The target is the iron donor protein CyaY from Pseudomonadota.

Target sequence: MIESDFLQLTEKTFEEAEAFADANYPNSDSYREGNVLTIELEDGPSVVINRQEAMQEMWLAAPSGGFHFKHDADGSLRCTRDGVLFETYLQRALEGR

Starting nanobody, numbered sequentially like the target: QVQLVESGGGLVQPGGSLRLSCAASGFTISDAHMYWVRQAPGKGPEWLSHMIAYTGATKYTDSVKGRFTISRDNAKNTLYLQMNSLKPDDTAVYYCVALGLGGDFGYYWGQGTQVTVSS

Co-folded model of the target and the binder:
Amino acid sequence: MIESDFLQLTEKTFEEAEAFADANYPNSDSYREGNVLTIELEDGPSVVINRQEAMQEMWLAAPSGGFHFKHDADGSLRCTRDGVLFETYLQRALEGR
Amino acid sequence: QVQLVESGGGLVQPGGSLRLSCAASGFTISDAHMYWVRQAPGKGPEWLSHMIAYTGATKYTDSVKGRFTISRDNAKNTLYLQMNSLKPDDTAVYYCVALGLGGDFGYYWGQGTQVTVSS
Repeated sequence: MIESDFLQLTEKTFEEAEAFADANYPNSDSYREGNVLTIELEDGPSVVINRQEAMQEMWLAAPSGGFHFKHDADGSLRCTRDGVLFETYLQRALEGR
Repeated sequence: QVQLVESGGGLVQPGGSLRLSCAASGFTISDAHMYWVRQAPGKGPEWLSHMIAYTGATKYTDSVKGRFTISRDNAKNTLYLQMNSLKPDDTAVYYCVALGLGGDFGYYWGQGTQVTVSS
């Protein structure tokens, strides 16, 4: 993938993750610093999304584990181990699962 | 290799104070989001307080706000929890937790230190 396309797609992914958290977890707080987005749940752990530019991956950390994602041929962001969509993993992480 | 070692727990009477320490090694403490978490017998984990990477901004759950203070000493690579006005309900195992944001990405837990508040 061209680096500028990766950065544009992942910037939109960050924005969509923030919007999803704001809409569904209104007491959450999001903090973005460069390649790292932290979504802080009310009175709970954080979910972190890290853009790994050199590997062209997005990484997600939750108490349940750490997960890595790459874009497929259609531009969908999928877990490198099981092919599940990034959005599904983000939803699980914010639900505590 | 990331390690977190808690210390400073013990037995204390209601109204007393304790200071917990968490010595971190294998990473720079200011590069991670840092947490204190406690688990009382028969209960799920309670996320008490955190300190955000770099800026050091802090947050507390309502049950400890005004009584507990999170702090860090970057020169010693150590996180602290000052616990004042302790109550029997504060009895738990207290864990230091790090959320690594870079090469040590993910959650790391210490072994815990026991705090017992009893007359």

All structures and binding outcomes here were predicted by computation, and none was measured.

## Mutant 1

The first mutant changed the binder's Tyr35 to Phe and Phe105 to Tyr. Tyr35, in CDR1, had hydrogen-bonded to target Ser46, while Phe105, in CDR3, lay against target Val48, Asn50, Trp59, Leu60 and Ala61. Predicted binding was far weaker than for the starting sequence, and no reliable complex emerged. One hydroxyl had been removed and another added at a largely nonpolar patch, and either could have been responsible.

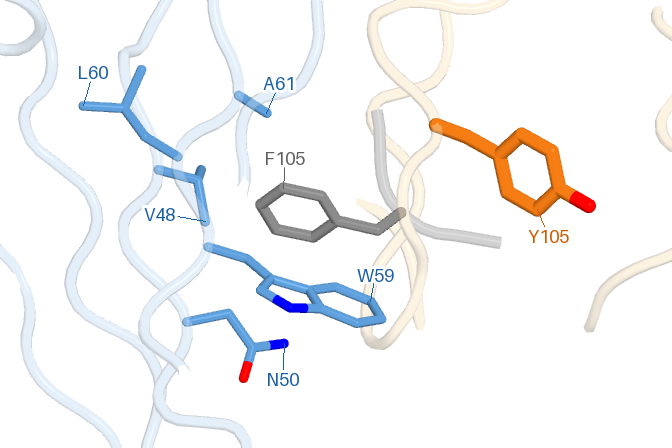
Phe105 to Tyr, overlaid on the parent's pose, with the old side chain gray, the new one orange, and target Val48, Asn50, Trp59, Leu60 and Ala61 blue. These views use one predicted model apiece and draw its polar contacts as dashes; the text follows the consensus of the predictions, so the two can differ.

## Mutant 2

Two CDR3 mutations came next, Leu101 to Val and Tyr107 to Phe. Leu101 had touched target Val36 and Val48, its backbone hydrogen-bonding to Asn50. Tyr107 had rested on target Ala62 and Pro63 and bonded to the Ser46 backbone. The mutant scored far below the parent sequence and could not be placed with confidence. Valine's shorter reach or the missing tyrosine hydroxyl might explain this.

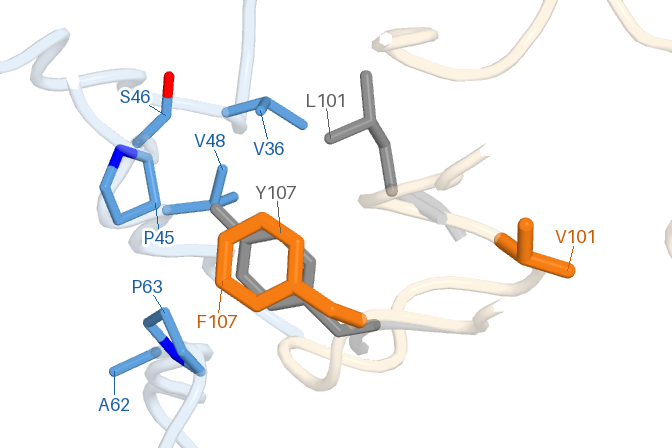
Tyr107 to Phe and Leu101 to Val, overlaid on the parent's pose near target Val36, Ser46, Val48, Ala62 and Pro63.

## Mutant 3

In CDR2, Ile52 to Phe replaced a side chain that leaned on target Tyr31. Predicted binding was reduced. The ring reached both Tyr31 and Glu40 of the target, but binder Phe105 lost touch with target Val48. The extra bulk may have shifted how the nanobody sat.

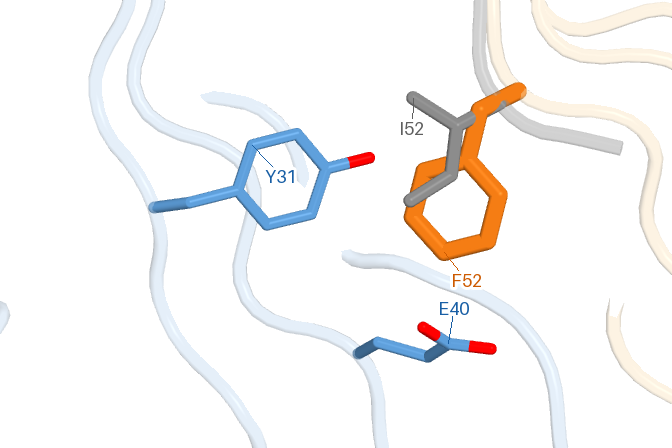
Ile52 to Phe beside target Tyr31 and Glu40.

## Mutant 4

Ile52 to Leu was paired with Leu101 to Ser, altering the contacts with target Tyr31 and with target Val36 and Val48, respectively. This mutant came out far behind in the prediction, with no dependable binding mode. A small polar serine would cover the two valines poorly, although the change at 52 may also have contributed.

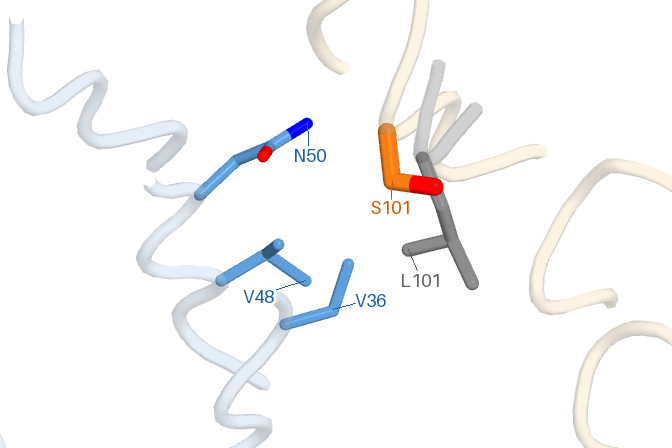
Leu101 to Ser with target Val36, Val48 and Asn50.

## Mutant 5

Here the mutations were Ile52 to Thr, at the contact with target Tyr31, and Asp104 to Asn, at a CDR3 position with no persistent contact. Predicted binding was greatly improved, and this became the parent sequence. Thr52 only grazed target Tyr31 and Glu40, and Asn104 made no lasting contact, but binder Leu99 now met target Ser46 and binder Tyr107 met target Pro45. Less bulk at 52 could have helped, as could removing a negative charge near an acidic protein; the two effects were not separated.

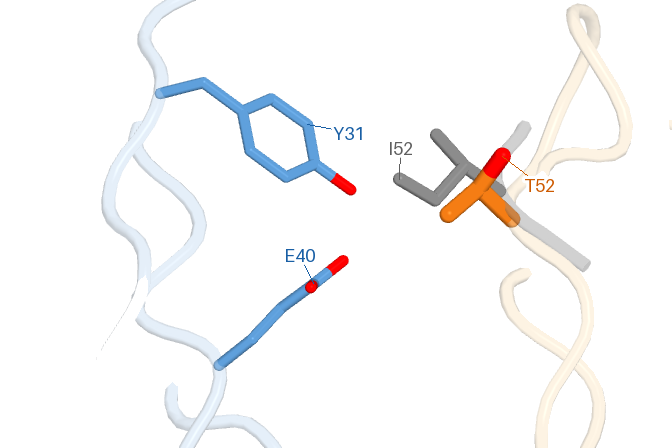
Ile52 to Thr alongside target Tyr31 and Glu40.

## Mutant 6

Thr52 to Pro was combined with Leu99 to Phe. The threonine had only brushed the target, whereas Leu99, in CDR3, sat against target Ser46 and Val48. The pair scored far below the new parent sequence and gave no convincing complex. Proline may have distorted CDR2, or the ring may have been too large for the leucine's place.

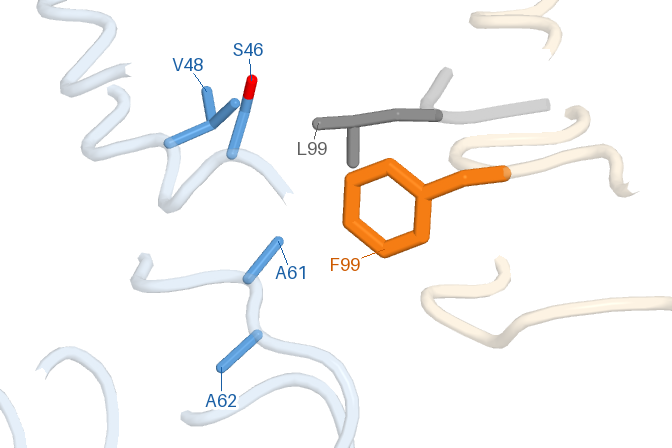
Leu99 to Phe among target Ser46, Val48, Ala61 and Ala62.

## Mutant 7

Thr52 to Asn put a longer polar side chain where threonine had skimmed target Tyr31 and Glu40. Predicted binding was weaker. Asn52 hydrogen-bonded to target Tyr31 and binder Tyr54 reached target Glu33, while binder Tyr107 lost target Pro45. These contacts do not clearly explain the decline.

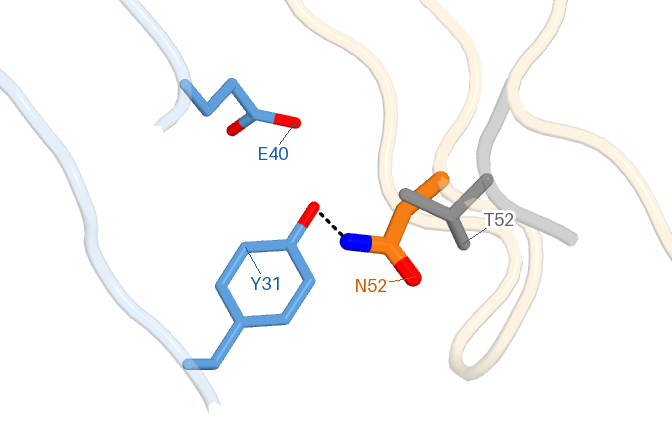
Thr52 to Asn next to target Tyr31 and Glu40.

## Mutant 8

Phe105 to Trp enlarged the ring lying on target Val48, Asn50, Trp59, Leu60 and Ala61. The mutant fell far behind in the prediction, and its placement was uncertain. The site probably has too little room for an indole.

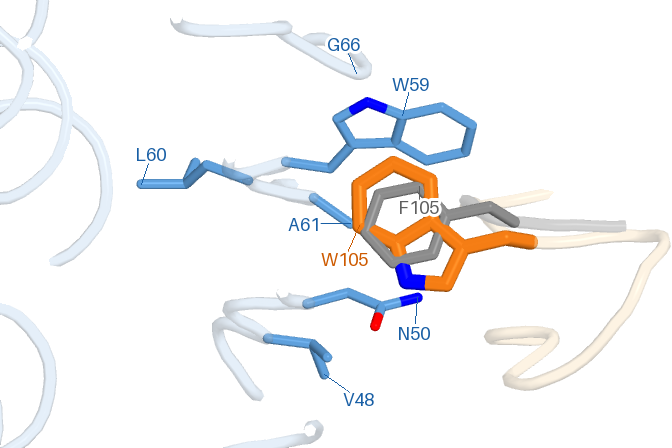
Phe105 to Trp with target Val48, Asn50, Trp59, Leu60, Ala61 and Gly66.

## Mutant 9

This mutant carried His33 to Glu and Phe105 to Ile. His33, in CDR1, had lain against target Thr38 and hydrogen-bonded to it, and Phe105 had covered the patch around target Trp59. Predicted binding was sharply reduced. The binder's new Glu33 bonded to target Ser46 but sat near the negative charge of target Glu40. Of the ring's former partners, Ile105 kept only Asn50. Repulsion and lost packing could both have contributed.

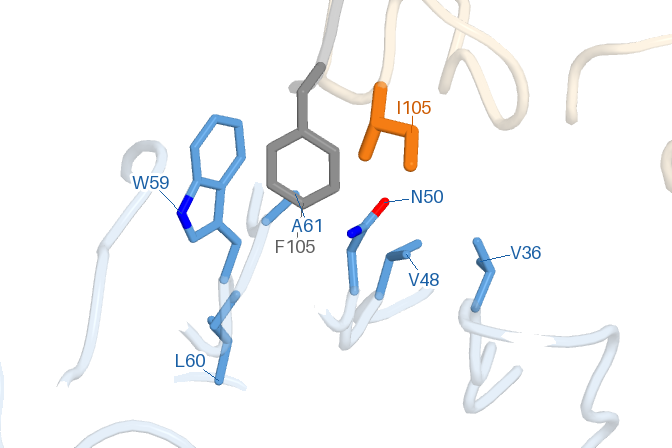
Phe105 to Ile facing target Val36, Val48, Asn50, Trp59, Leu60 and Ala61.

## Mutant 10

Tyr35 to Phe, made alone, removed the hydroxyl that bonded to the side chain and backbone of target Ser46. It scored above the parent sequence and was carried forward. Phe35 settled against target Pro45, although binder His50 lost its hydrogen bond to target Glu40 and binder Tyr107 left Pro45. Nonpolar packing apparently served better here than the hydroxyl's bonds. This also made Phe105 to Tyr the likelier cause of mutant 1's decline.

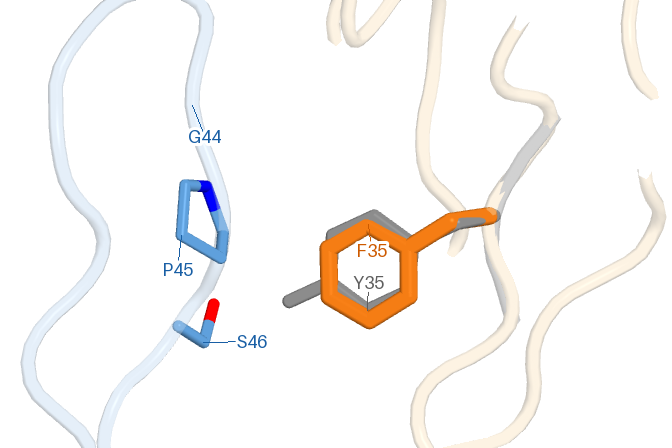
Tyr35 to Phe near target Gly44, Pro45 and Ser46.

## Mutant 11

With Phe35 in place, Thr52 to Asn again altered the slight contact with target Tyr31 and Glu40. Predicted binding was essentially unchanged, and the parent sequence was retained. Asn52 hydrogen-bonded to both residues, and binder Tyr54 touched target Glu33. The new bonds may only have repaid the cost of taking polar groups out of water. The difference from mutant 7 suggested that asparagine's effect depends on the surrounding sequence.

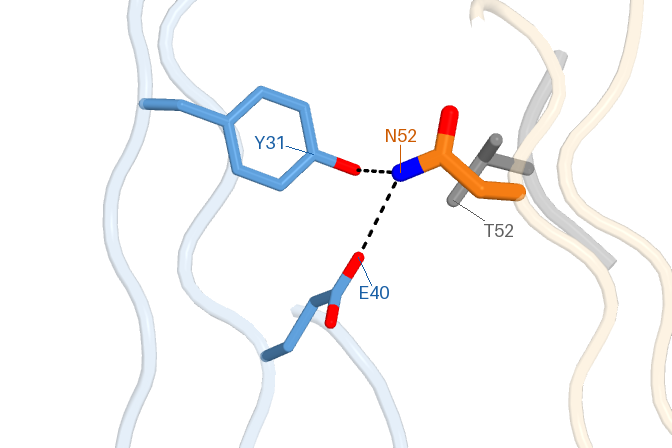
Thr52 to Asn with target Tyr31 and Glu40.

## Mutant 12

His33 to Glu, at the hydrogen bond to target Thr38, was then joined to Thr52 to Asn, at the glancing contact with target Tyr31 and Glu40. The combination came out behind in the prediction. Asn52 bonded to target Glu40, while binder Glu33 touched Thr38 without bonding to it and lay close to that same Glu40. Since asparagine alone had been neutral, the added acid was the probable liability.

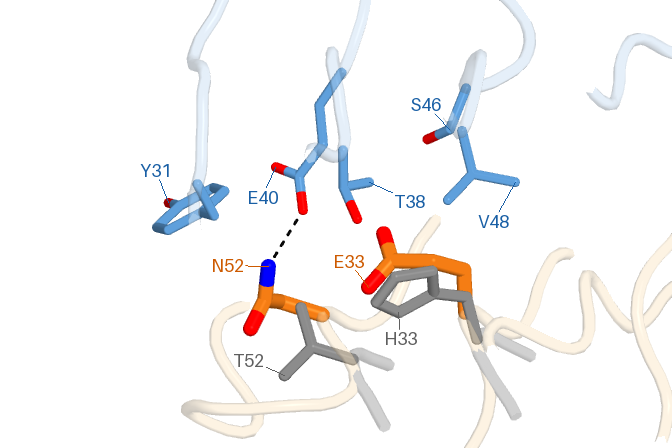
His33 to Glu and Thr52 to Asn amid target Tyr31, Thr38, Glu40, Ser46 and Val48.

## Mutant 13

Leu101 to Phe replaced a residue that now touched target Val48 and bonded through its backbone to target Asn50. Predicted binding was much weaker. Phe101 kept both interactions and added target Val36, but binder Phe105 lost Val48. The new ring may have crowded the existing one out of its best position.

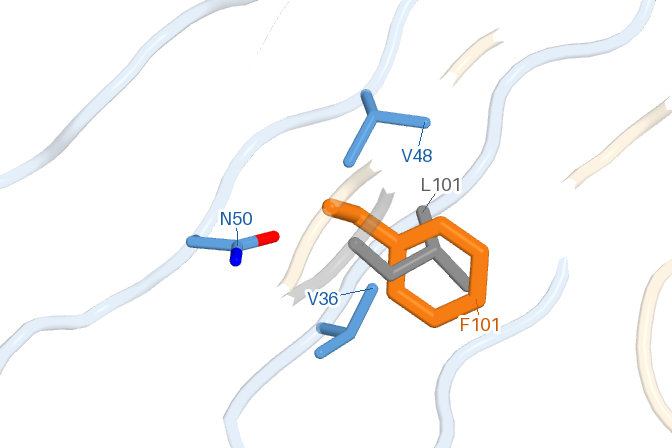
Leu101 to Phe against target Val36, Val48 and Asn50.

## Mutant 14

His33 to Glu was made by itself, replacing the histidine bonded to target Thr38. It scored well below the parent sequence, a large drop. The glutamate left Thr38, hydrogen-bonded to target Tyr31 and again lay near target Glu40. That closeness of like charges appeared in every mutant with this mutation, making repulsion the most consistent explanation.

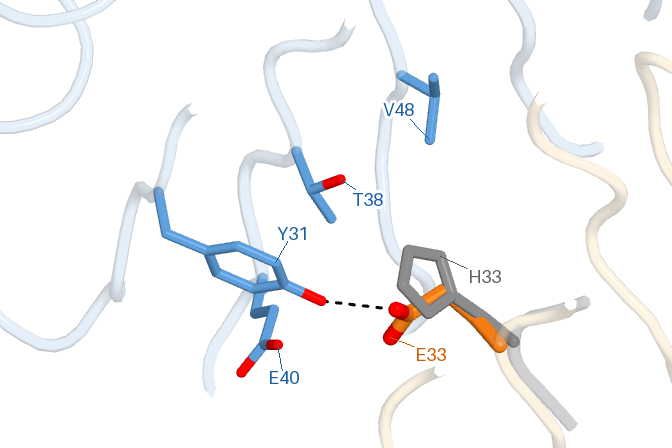
His33 to Glu with target Tyr31, Thr38, Glu40 and Val48.

## Mutant 15

Phe105 to Ile, on its own, exchanged the ring on target Val48, Asn50, Trp59, Leu60 and Ala61 for a branched aliphatic group. Predicted binding was greatly reduced, and no trustworthy complex formed. With isoleucine and tryptophan both faring poorly, the site seemed to need phenylalanine's size and flat shape as well as its hydrophobicity.

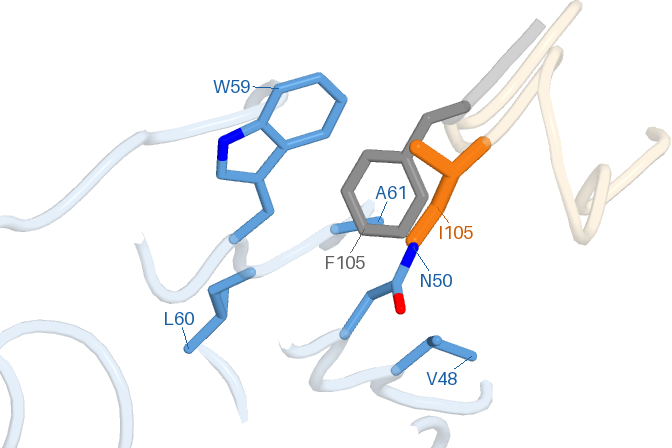
Phe105 to Ile beside target Val48, Asn50, Trp59, Leu60 and Ala61.

## Mutant 16

Gly106 to Ala and Tyr107 to Pro changed neighboring CDR3 residues. Gly106 had grazed target Ala61, and Tyr107 had bonded to the target's Ser46 backbone while resting on Ala62 and Pro63. The mutant came out far behind in the prediction, without a well-defined pose. Proline offers neither the aromatic ring nor the hydroxyl, and both mutations could have restricted the loop's backbone.

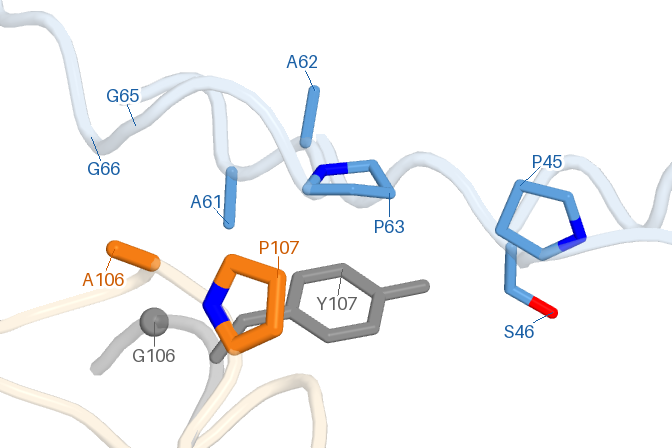
Tyr107 to Pro and Gly106 to Ala, overlaid on the parent's pose near target Ser46, Ala61, Ala62 and Pro63.

## Mutant 17

His33 to Ile and Tyr107 to Trp replaced the residues hydrogen-bonded to target Thr38 and the target Ser46 backbone, respectively. Predicted binding was far weaker, and the complex could not be modelled reliably. Isoleucine cannot make histidine's bond, and tryptophan is unlikely to reproduce tyrosine's geometry, so either might account for the loss.

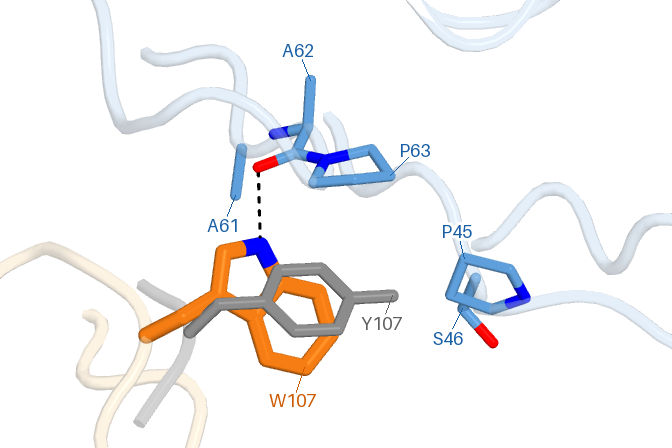
Tyr107 to Trp with target Pro45, Ser46, Ala61, Ala62 and Pro63.

## Mutant 18

Thr52 to Asn, at the light contact with target Tyr31 and Glu40, was paired with Gly100 to Ile, at a CDR3 position with no regular contact. Predicted binding was stronger, and both mutations were kept. Asn52 hydrogen-bonded to target Tyr31 and Glu40, binder Tyr54 lay against target Tyr31 and Glu33, and binder Tyr107 gained target Ala61. Because asparagine alone had been neutral in this parent sequence, the gain pointed to Ile100, at least in this pairing. It made no sustained contact itself and may have stiffened the loop.

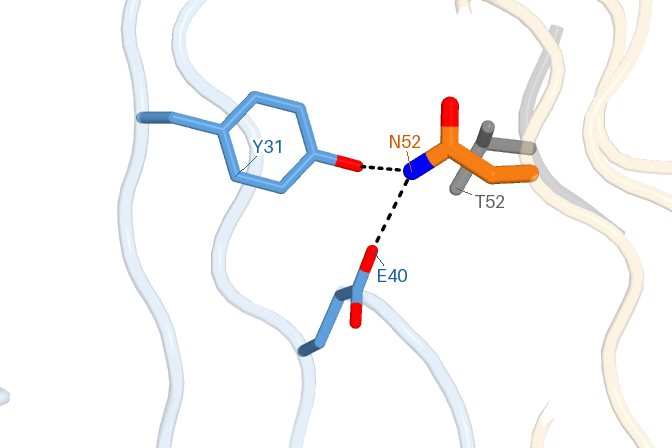
Thr52 to Asn near target Tyr31 and Glu40.

## What the predictions favor

Mutant 18 was the best design overall, with a confidently modelled interface, and it scored far above the starting sequence. It carried Tyr35 to Phe, Ile52 to Asn, Gly100 to Ile and Asp104 to Asn.

Final sequence: QVQLVESGGGLVQPGGSLRLSCAASGFTISDAHMFWVRQAPGKGPEWLSHMNAYTGATKYTDSVKGRFTISRDNAKNTLYLQMNSLKPDDTAVYYCVALILGGNFGYYWGQGTQVTVSS

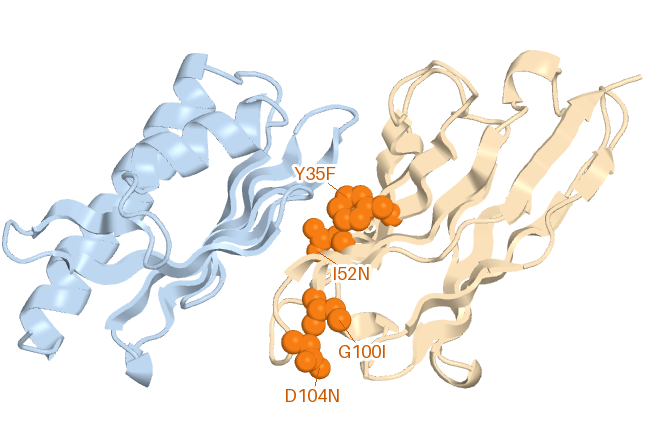
The final complex, with the target pale blue, the binder pale orange and the side chains that differ from the start as orange spheres.

The predictions favor a binder that covers CyaY's exposed strands with closely fitted hydrophobic side chains from CDR3. Phenylalanine suits position 105, over target Val48, Asn50, Trp59, Leu60 and Ala61. Leucines at 99 and 101 meet target Val48, and Tyr107 bonds to the target's Ser46 backbone while covering Ala61 to Pro63, though 99 and 107 were varied only in pairs. Nearby, binder Phe35 and framework Trp47 supply nonpolar rings for target Pro45.

The acidic side of the site favors neutral or positive partners: binder His33 against target Thr38, His50 against Glu40, and Lys59 forming salt bridges with Asp29 and Glu40. A small polar residue works at 52, and the best design has isoleucine at 100 and an uncharged residue at 104, both without steady target contact. The predictions argue against an acid at binder position 33, phenylalanine at 52 or 101, and a larger ring or a branched side chain at 105.